How does a small helical protein grip a run of β-strands where greasy side chains sit among charged ones and exposed backbone? Covering the greasy patches pays, but any polar group buried along the way needs a partner to replace its water.

That is the problem posed by our target, a Secretin/TonB short N-terminal domain-containing protein from an unclassified Variovorax.

The target sequence: MTGLSFANTRDFDVRSGELRPALDAFIAQSGVQLIYKMEDVKDLSTRGVKGKIAPDAALDKLLDGTRLHIRRGQDGAMVLIAAPAAKPIAMPAAADRKP

Our 82-residue starting minibinder: QHSDSKITKFLRRMATNILNMIDKLKKAGKGSRELYRKIRRILREFMEYIRDNLKSDQRRQLRIYYSIVNILLDIVDEIMAA

Predicted structure:
Amino acid sequence: MTGLSFANTRDFDVRSGELRPALDAFIAQSGVQLIYKMEDVKDLSTRGVKGKIAPDAALDKLLDGTRLHIRRGQDGAMVLIAAPAAKPIAMPAAADRKP
Amino acid sequence: QHSDSKITKFLRRMATNILNMIDKLKKAGKGSRELYRKIRRILREFMEYIRDNLKSDQRRQLRIYYSIVNILLDIVDEIMAA
């Protein structure tokens, strides 16, 4: 019952403001292991998140409007990657990340 | 309770250091296969360190950090394939 699962909901109450403190609150409230570079987040803002929702959904809401993409593993592993603006590419692999 | 927090902090620092190296690989692009091979070797050693230094009663931390290493491997391989 006490596992850290992406499907399980948790109570989130993360204020709007600077993204870095919001990520600290997210980690404390969710228990996920989140890995990121400080320089990718230090100048970003978030609208926060409140509610009883899955940690994955909460993080998506916190990152809304940023260039940060979530790479998710099993068991609560998450890595944030800053995406470049656009891939100028022709044929090779499809889009780098999601869309 | 927190007797393992020292190793967990080390694992986190290792993972973020690898992210810094991945950024260097992104900037160098496909032309830096030496950096690519170095990062993959470090990730293999990180996996071995996790296996050798986390006790069996730390199974959640083991699974989490194995997953983090796999994410990082996928990212590195995607950069080189793109």

Every structure here is computed, and every change in binding reflects a model's judgment of the interface, not a measurement. We mutate only the binder, whose helices 1 and 3 face the target, and compare each mutant with the template, the best design so far.

## Mutant 1: R63Q, I68V

We begin on helix 3, where R63 rests against target D75 and I68 against target Q33, I35 and A77. The mutations render the binder less sticky in the prediction, so we keep the template. Q63 only grazes D75, and V68 holds just I35. Losing a charge and losing a carbon could each contribute.

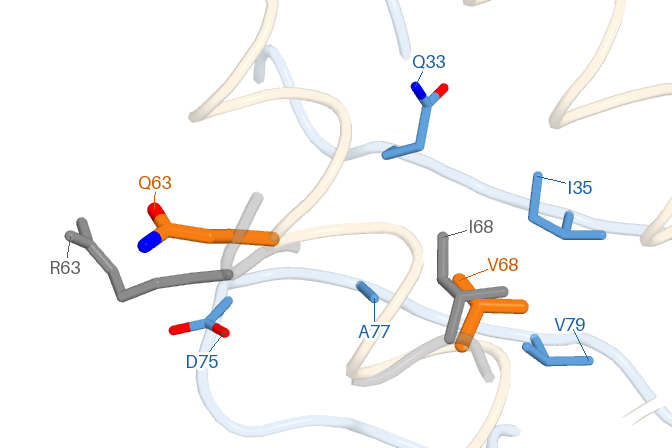
I68V and R63Q near target Q33, I35, D75 and A77, with old side chains gray, new ones orange and target residues blue. Throughout, dashed lines are the polar contacts of just the one model drawn; only those that persist from model to model count as bonds in the text.

## Mutant 2: L19N, R63H, Y65D

L19, on helix 1, lies against target I35, Y36, K37 and V79. R63 meets target D75, and Y65 hydrogen-bonds to target Q33. The predicted complex is far less tight, with no reliable placement of the binder. A polar asparagine may suit that greasy patch poorly, but we have three suspects.

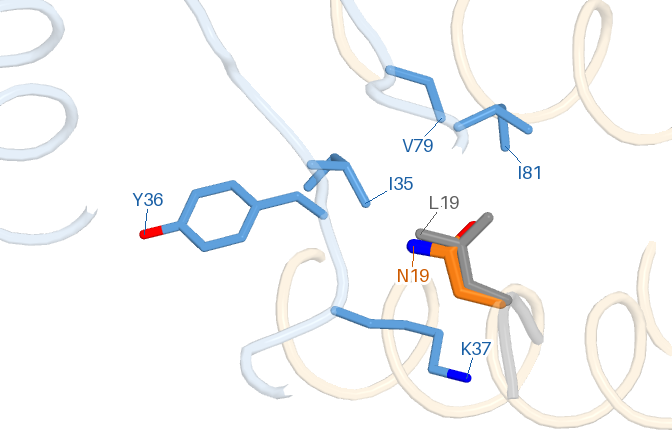
L19N, overlaid on the earlier pose, near target I35, Y36, K37 and V79.

## Mutant 3: I68V, I71V

I68 covers target Q33, I35 and A77, while binder I71 spans target R71, R72, G73, A77 and V79. The pair leaves a much weaker predicted binder. V68 merely brushes the surface, and V71 keeps only V79. Each valine is just one carbon shorter, which suggests that reach matters here.

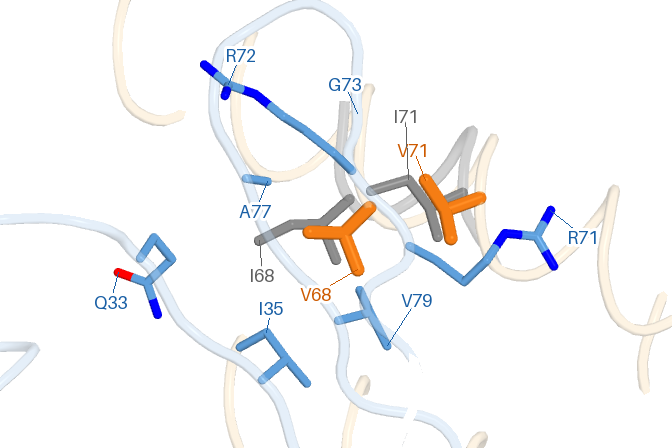
I68V and I71V facing target I35, R71, G73, A77 and V79.

## Mutant 4: K26R, I71W

K26 hydrogen-bonds to the backbone of target A82, and I71 lies across the strands around target G73 and V79. The mutant is modelled as far less sticky, and no convincing complex emerges. Tryptophan is probably too bulky here, though K26R may contribute.

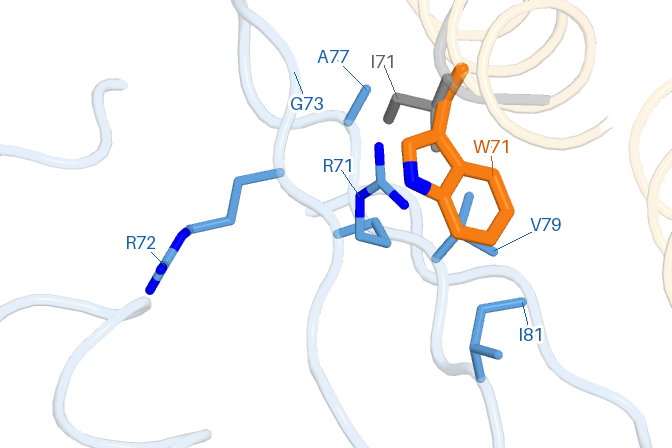
I71W, overlaid on the earlier pose, near target R71, G73 and V79.

## Mutant 5: R12Q, I68V

R12 and I68 both touch target I35, and I68 also reaches target Q33 and A77. This complex is expected to bind less tightly. Q12 still covers I35, but V68 hardly meets the target. All three mutants containing I68V have lost ground, which implicates it without isolating it.

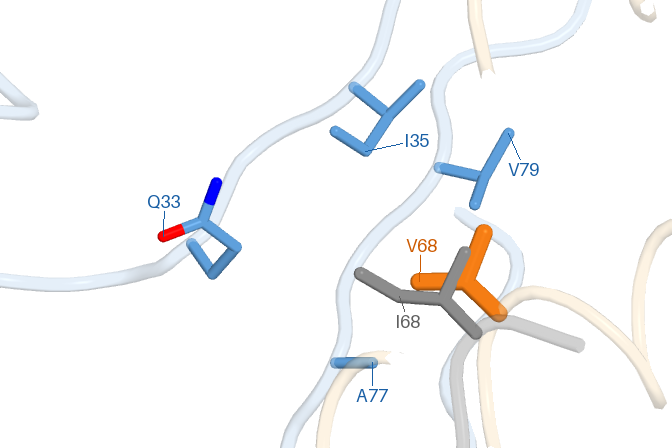
I68V beside target Q33, I35, A77 and V79.

## Mutant 6: T8N, N20S

On helix 1, T8 has no consistent partner, and N20 leans on target K37. The result is a stronger predicted binder, so both mutations enter the template. N8 just reaches target Q33, and S20 largely withdraws from K37. Such faint contacts don't explain the gain.

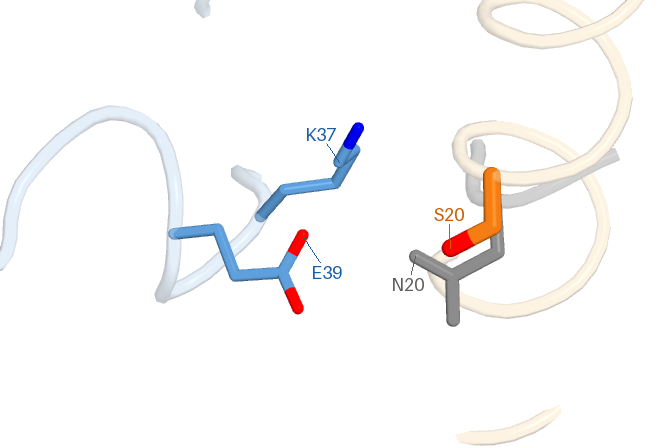
N20S near target K37 and E39.

## Mutant 7: A15P, I71V

A15 sits against target I35, and I71 spans the target's strands. Predicted stickiness drops sharply. P15 still touches I35, but V71 retains only target R71 and V79, and binder Y65 loses its hydrogen bond to target Q33. Proline may distort helix 1 while valine loosens helix 3.

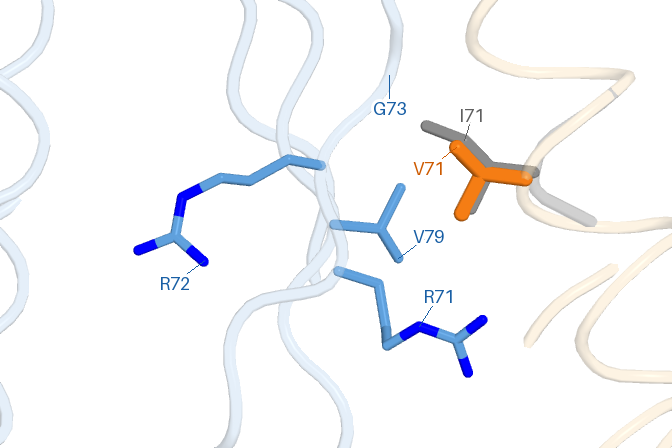
I71V near target R71, G73 and V79, with the old binder overlaid on the new pose.

## Mutant 8: A15R, S20N

A15 tucks against target I35, and S20 skims target K37. The modelled complex is much less tight, with no trustworthy orientation. Since the starting design accommodated N20, the likelier trouble is a long, charged arginine in a space that fits a methyl group.

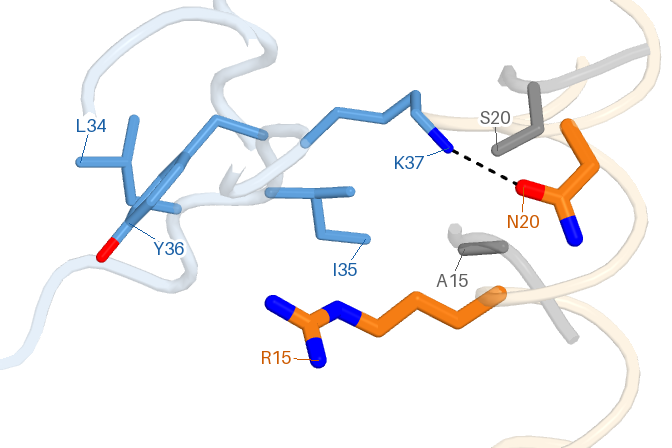
A15R and S20N beside target I35, Y36 and K37.

## Mutant 9: I64Q, L72F

On helix 3, I64 contacts target Q33, D75 and A77, and L72 scarcely reaches target V79. These mutations leave a stronger predicted binder, and we carry both forward. Q64 hydrogen-bonds to the backbone of target G31 and D75, and F72 settles onto V79. Binder R12 also gains a hydrogen bond to Q33. Either polar pairing or fuller packing could account for the gain.

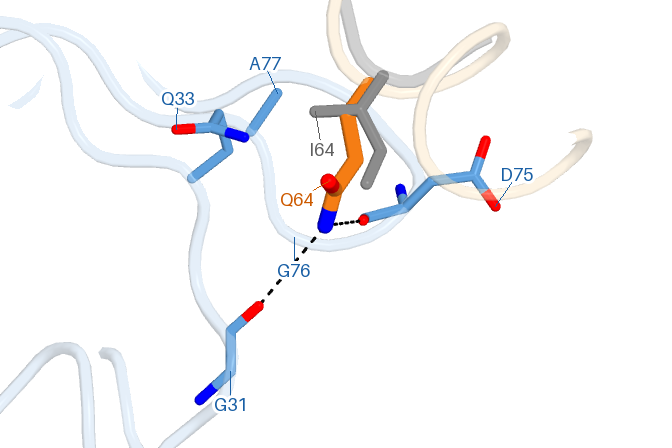
I64Q among target G31, Q33, D75 and A77.

## Mutant 10: R12D, D74N, E78H

R12 now hydrogen-bonds to target Q33 and the L34 backbone while covering I35. Binder D74 grazes target R71, with which E78 forms a salt bridge. The mutant is predicted to be far less sticky, and its position becomes uncertain. Aspartate cannot donate arginine's hydrogen bonds, and both acids near R71 are gone, so the damage may be shared.

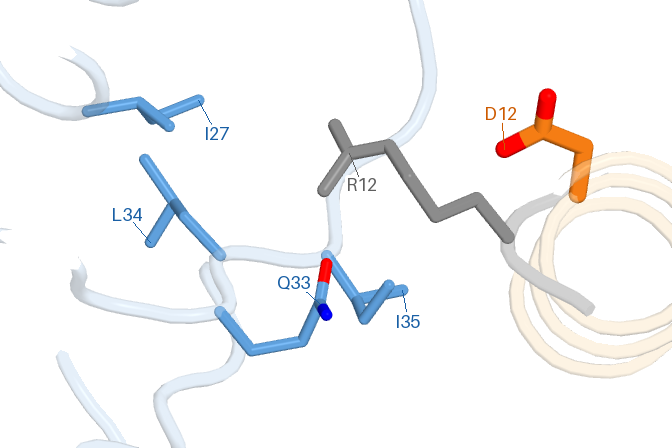
R12D, overlaid on the earlier pose, near target Q33, L34 and I35.

## Mutant 11: T16I, M47K

T16 lightly touches target I35, Y36 and K37, while M47, on helix 2, has no regular target contact. The predicted complex binds less tightly. I16 only skims the target and K47 stays clear, yet binder Q64 loses both backbone hydrogen bonds. Lysine might disturb the binder's own packing, but that is a guess.

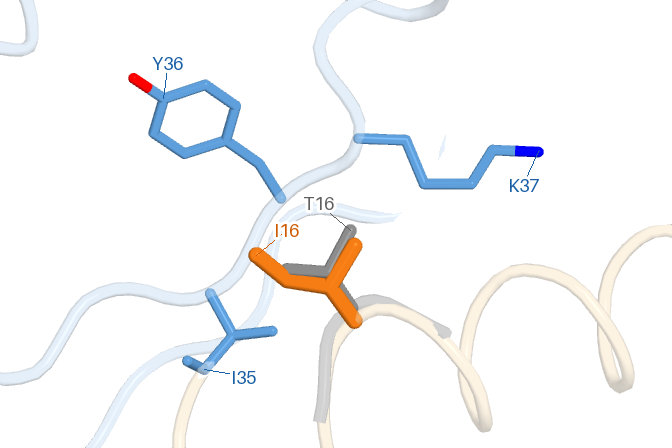
T16I beside target I35, Y36 and K37.

## Mutant 12: L19Y, K26V, R63K

L19 rests on target Y36, K37 and V79, K26 brushes target I81 and A82, and R63 meets target D75. We get a much weaker predicted binder. Y19 actually adds a hydrogen bond to the target's L80 backbone, and K63 keeps D75, but V26 loses touch. Binder Q64 and I68 also shift contacts, so the ring may be nudging the whole binder.

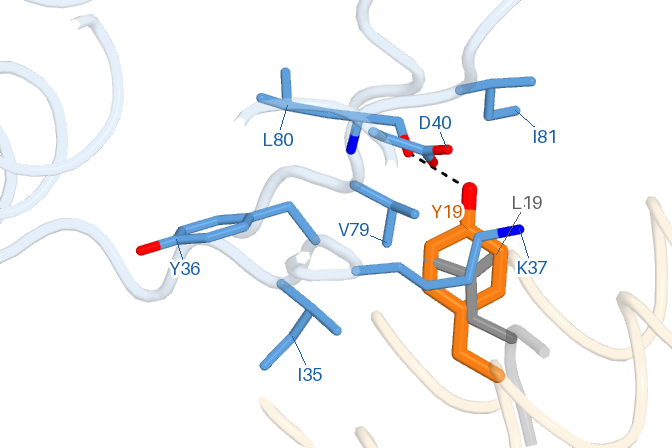
L19Y near target Y36, K37, V79 and L80.

## Mutant 13: R60Y, I68R

R60 grazes target G31 and D75, and I68 nestles among target Q33, I35, A77 and V79. The mutations render the binder far less sticky in the model, which finds no dependable arrangement. Burying a charge on that largely greasy patch is the likely cost, though R60Y may add to it.

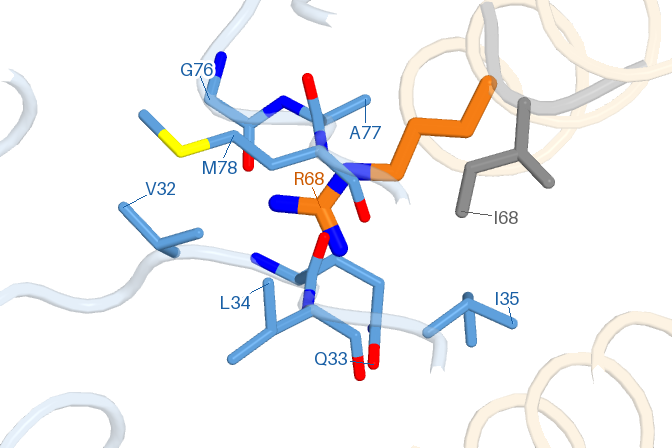
I68R, overlaid on the earlier pose, near target Q33, I35 and A77.

## Mutant 14: T16I, Q61L, Y65M

T16 skims target I35, Y36 and K37, Q61 has no lasting partner, and Y65 lies on target Q33. This complex is predicted to bind more tightly, and all three mutations join the template. Contacts change little: I16 still skims, L61 brushes Q33 and M65 covers it. Better helix formation in helix 3 might help. Notice that T16I has now appeared in both a loss and a gain.

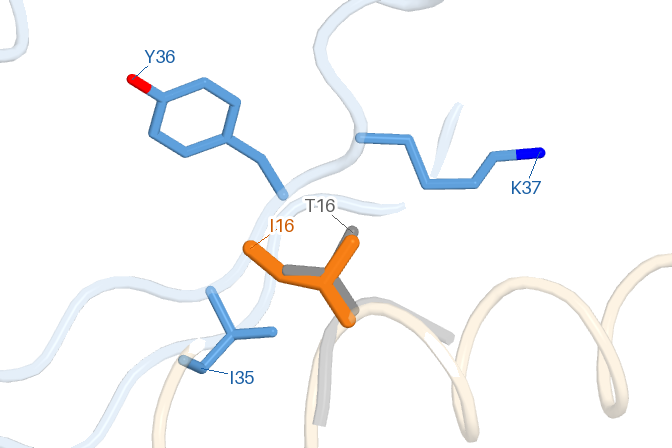
T16I next to target I35, Y36 and K37.

## Mutant 15: A15P, S20P, E78Y

A15 touches target I35, S20 is at the fringe of target K37, and E78 pairs with target R71. The mutant is a far weaker predicted binder, with no credible docking. Two prolines probably disrupt helix 1, and tyrosine cannot supply the salt bridge.

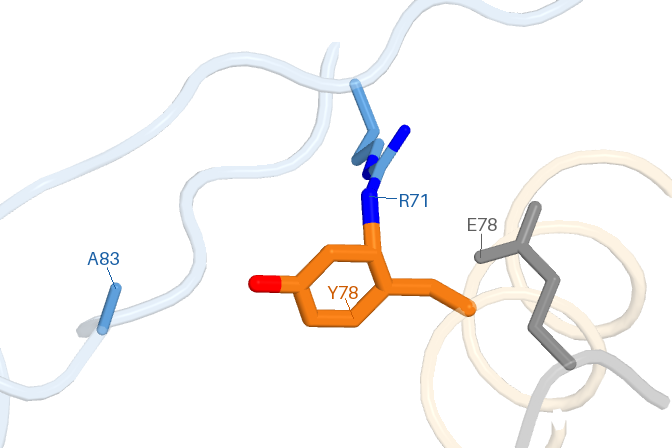
E78Y near target R71 and A83.

## Mutant 16: S20D, Q64I

S20 lies just within reach of target K37, and Q64 bonds to the backbone of target G31 and D75. The binder becomes less sticky in the prediction. D20 gains a salt bridge to K37 but sits close to target E39, while I64 trades hydrogen bonds for packing on target A77. Repulsion between the acids, or that trade, could be responsible.

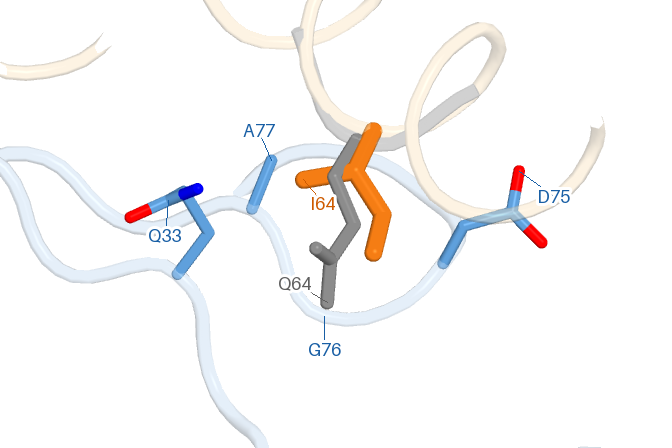
Q64I near target Q33, D75 and A77, with the old binder overlaid on the new pose.

## Mutant 17: R12K, L19Y

R12 engages target Q33, L34 and I35, and L19 covers target Y36, K37 and V79. The computed complex is far less tight. Y19 again bonds to the target's L80 backbone, but K12 loses its hold, and binder N8 and A15 lose contacts too. Charge alone may not replace arginine's forked donor group, and tyrosine may again shift the helix.

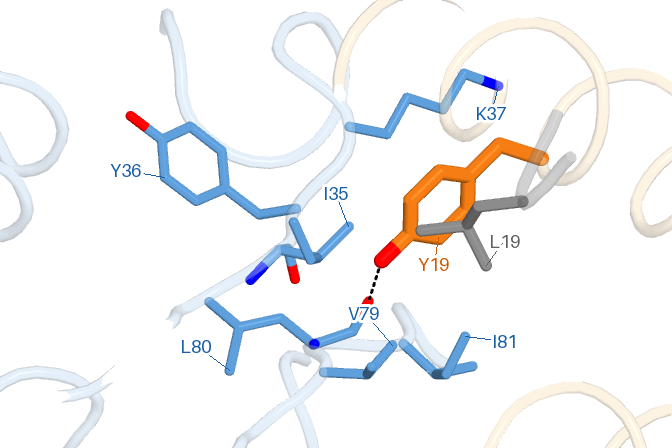
L19Y near target Y36, K37, L80 and I81.

## Mutant 18: S3L, Q64V

S3 sits in a loop with no stable target contact, and Q64 hydrogen-bonds to the backbone of target G31 and D75. The mutations leave an about equally good predicted binder, so the template stays. L3 remains unengaged, while V64 contacts target Q33, D75, G76 and A77. Packing apparently can replace those hydrogen bonds, which makes S20D more suspect in mutant 16.

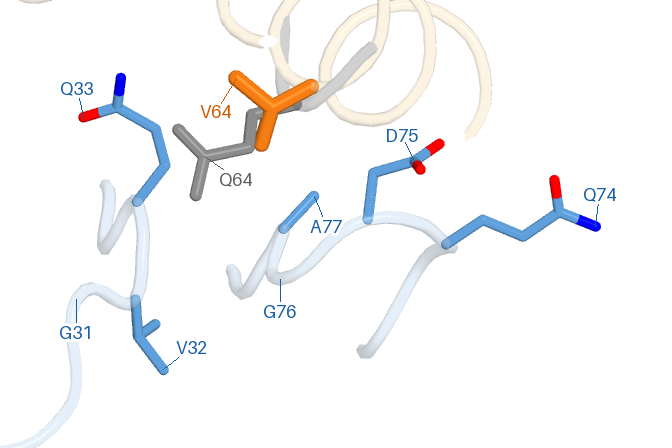
Q64V near target Q33, D75, G76 and A77.

## What this target wants

The best design overall is mutant 14, carrying T8N, T16I, N20S, Q61L, I64Q, Y65M and L72F. It is predicted to bind far better than the start, with a confidently modelled interface.

Its sequence: QHSDSKINKFLRRMAINILSMIDKLKKAGKGSRELYRKIRRILREFMEYIRDNLKSDQRRLLRQMYSIVNIFLDIVDEIMAA

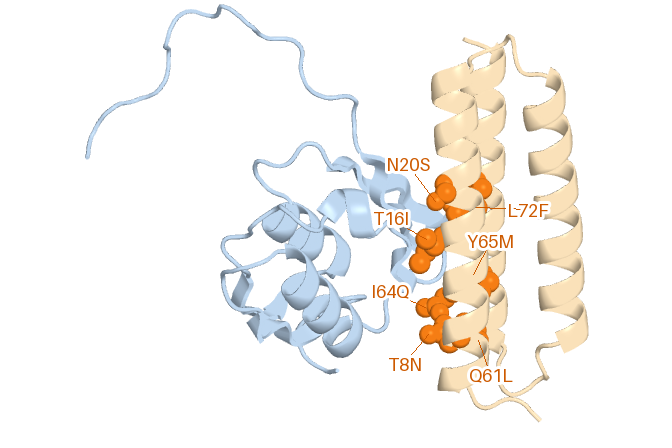
The final complex, target pale blue and binder pale orange, with side chains changed from the start as orange spheres.

Because mutations always came in groups, each lesson is an inference. The predictions favor a closely fitted hydrophobic center: binder A15 against target I35, and binder L19, I68, I71 and F72 around target V79, with binder I75 reaching target I81.

Around that center, they favor arginine at binder position 12 for target Q33 and the L34 backbone, and complementary charges: binder D23, R63 and E78 opposite target K37, D75 and R71, respectively. Binder position 64 accepts either a hydrogen-bonding glutamine or a compact valine, and methionine at 65 can cover target Q33.

On the binder, the predictions argue against proline in helix 1, valine at 68 or 71, arginine at 15 or 68, large rings at 19 or 71, asparagine at 19, and probably an acid at 20. Here, a new hydrogen bond or salt bridge seems worth having only if the surrounding fit survives.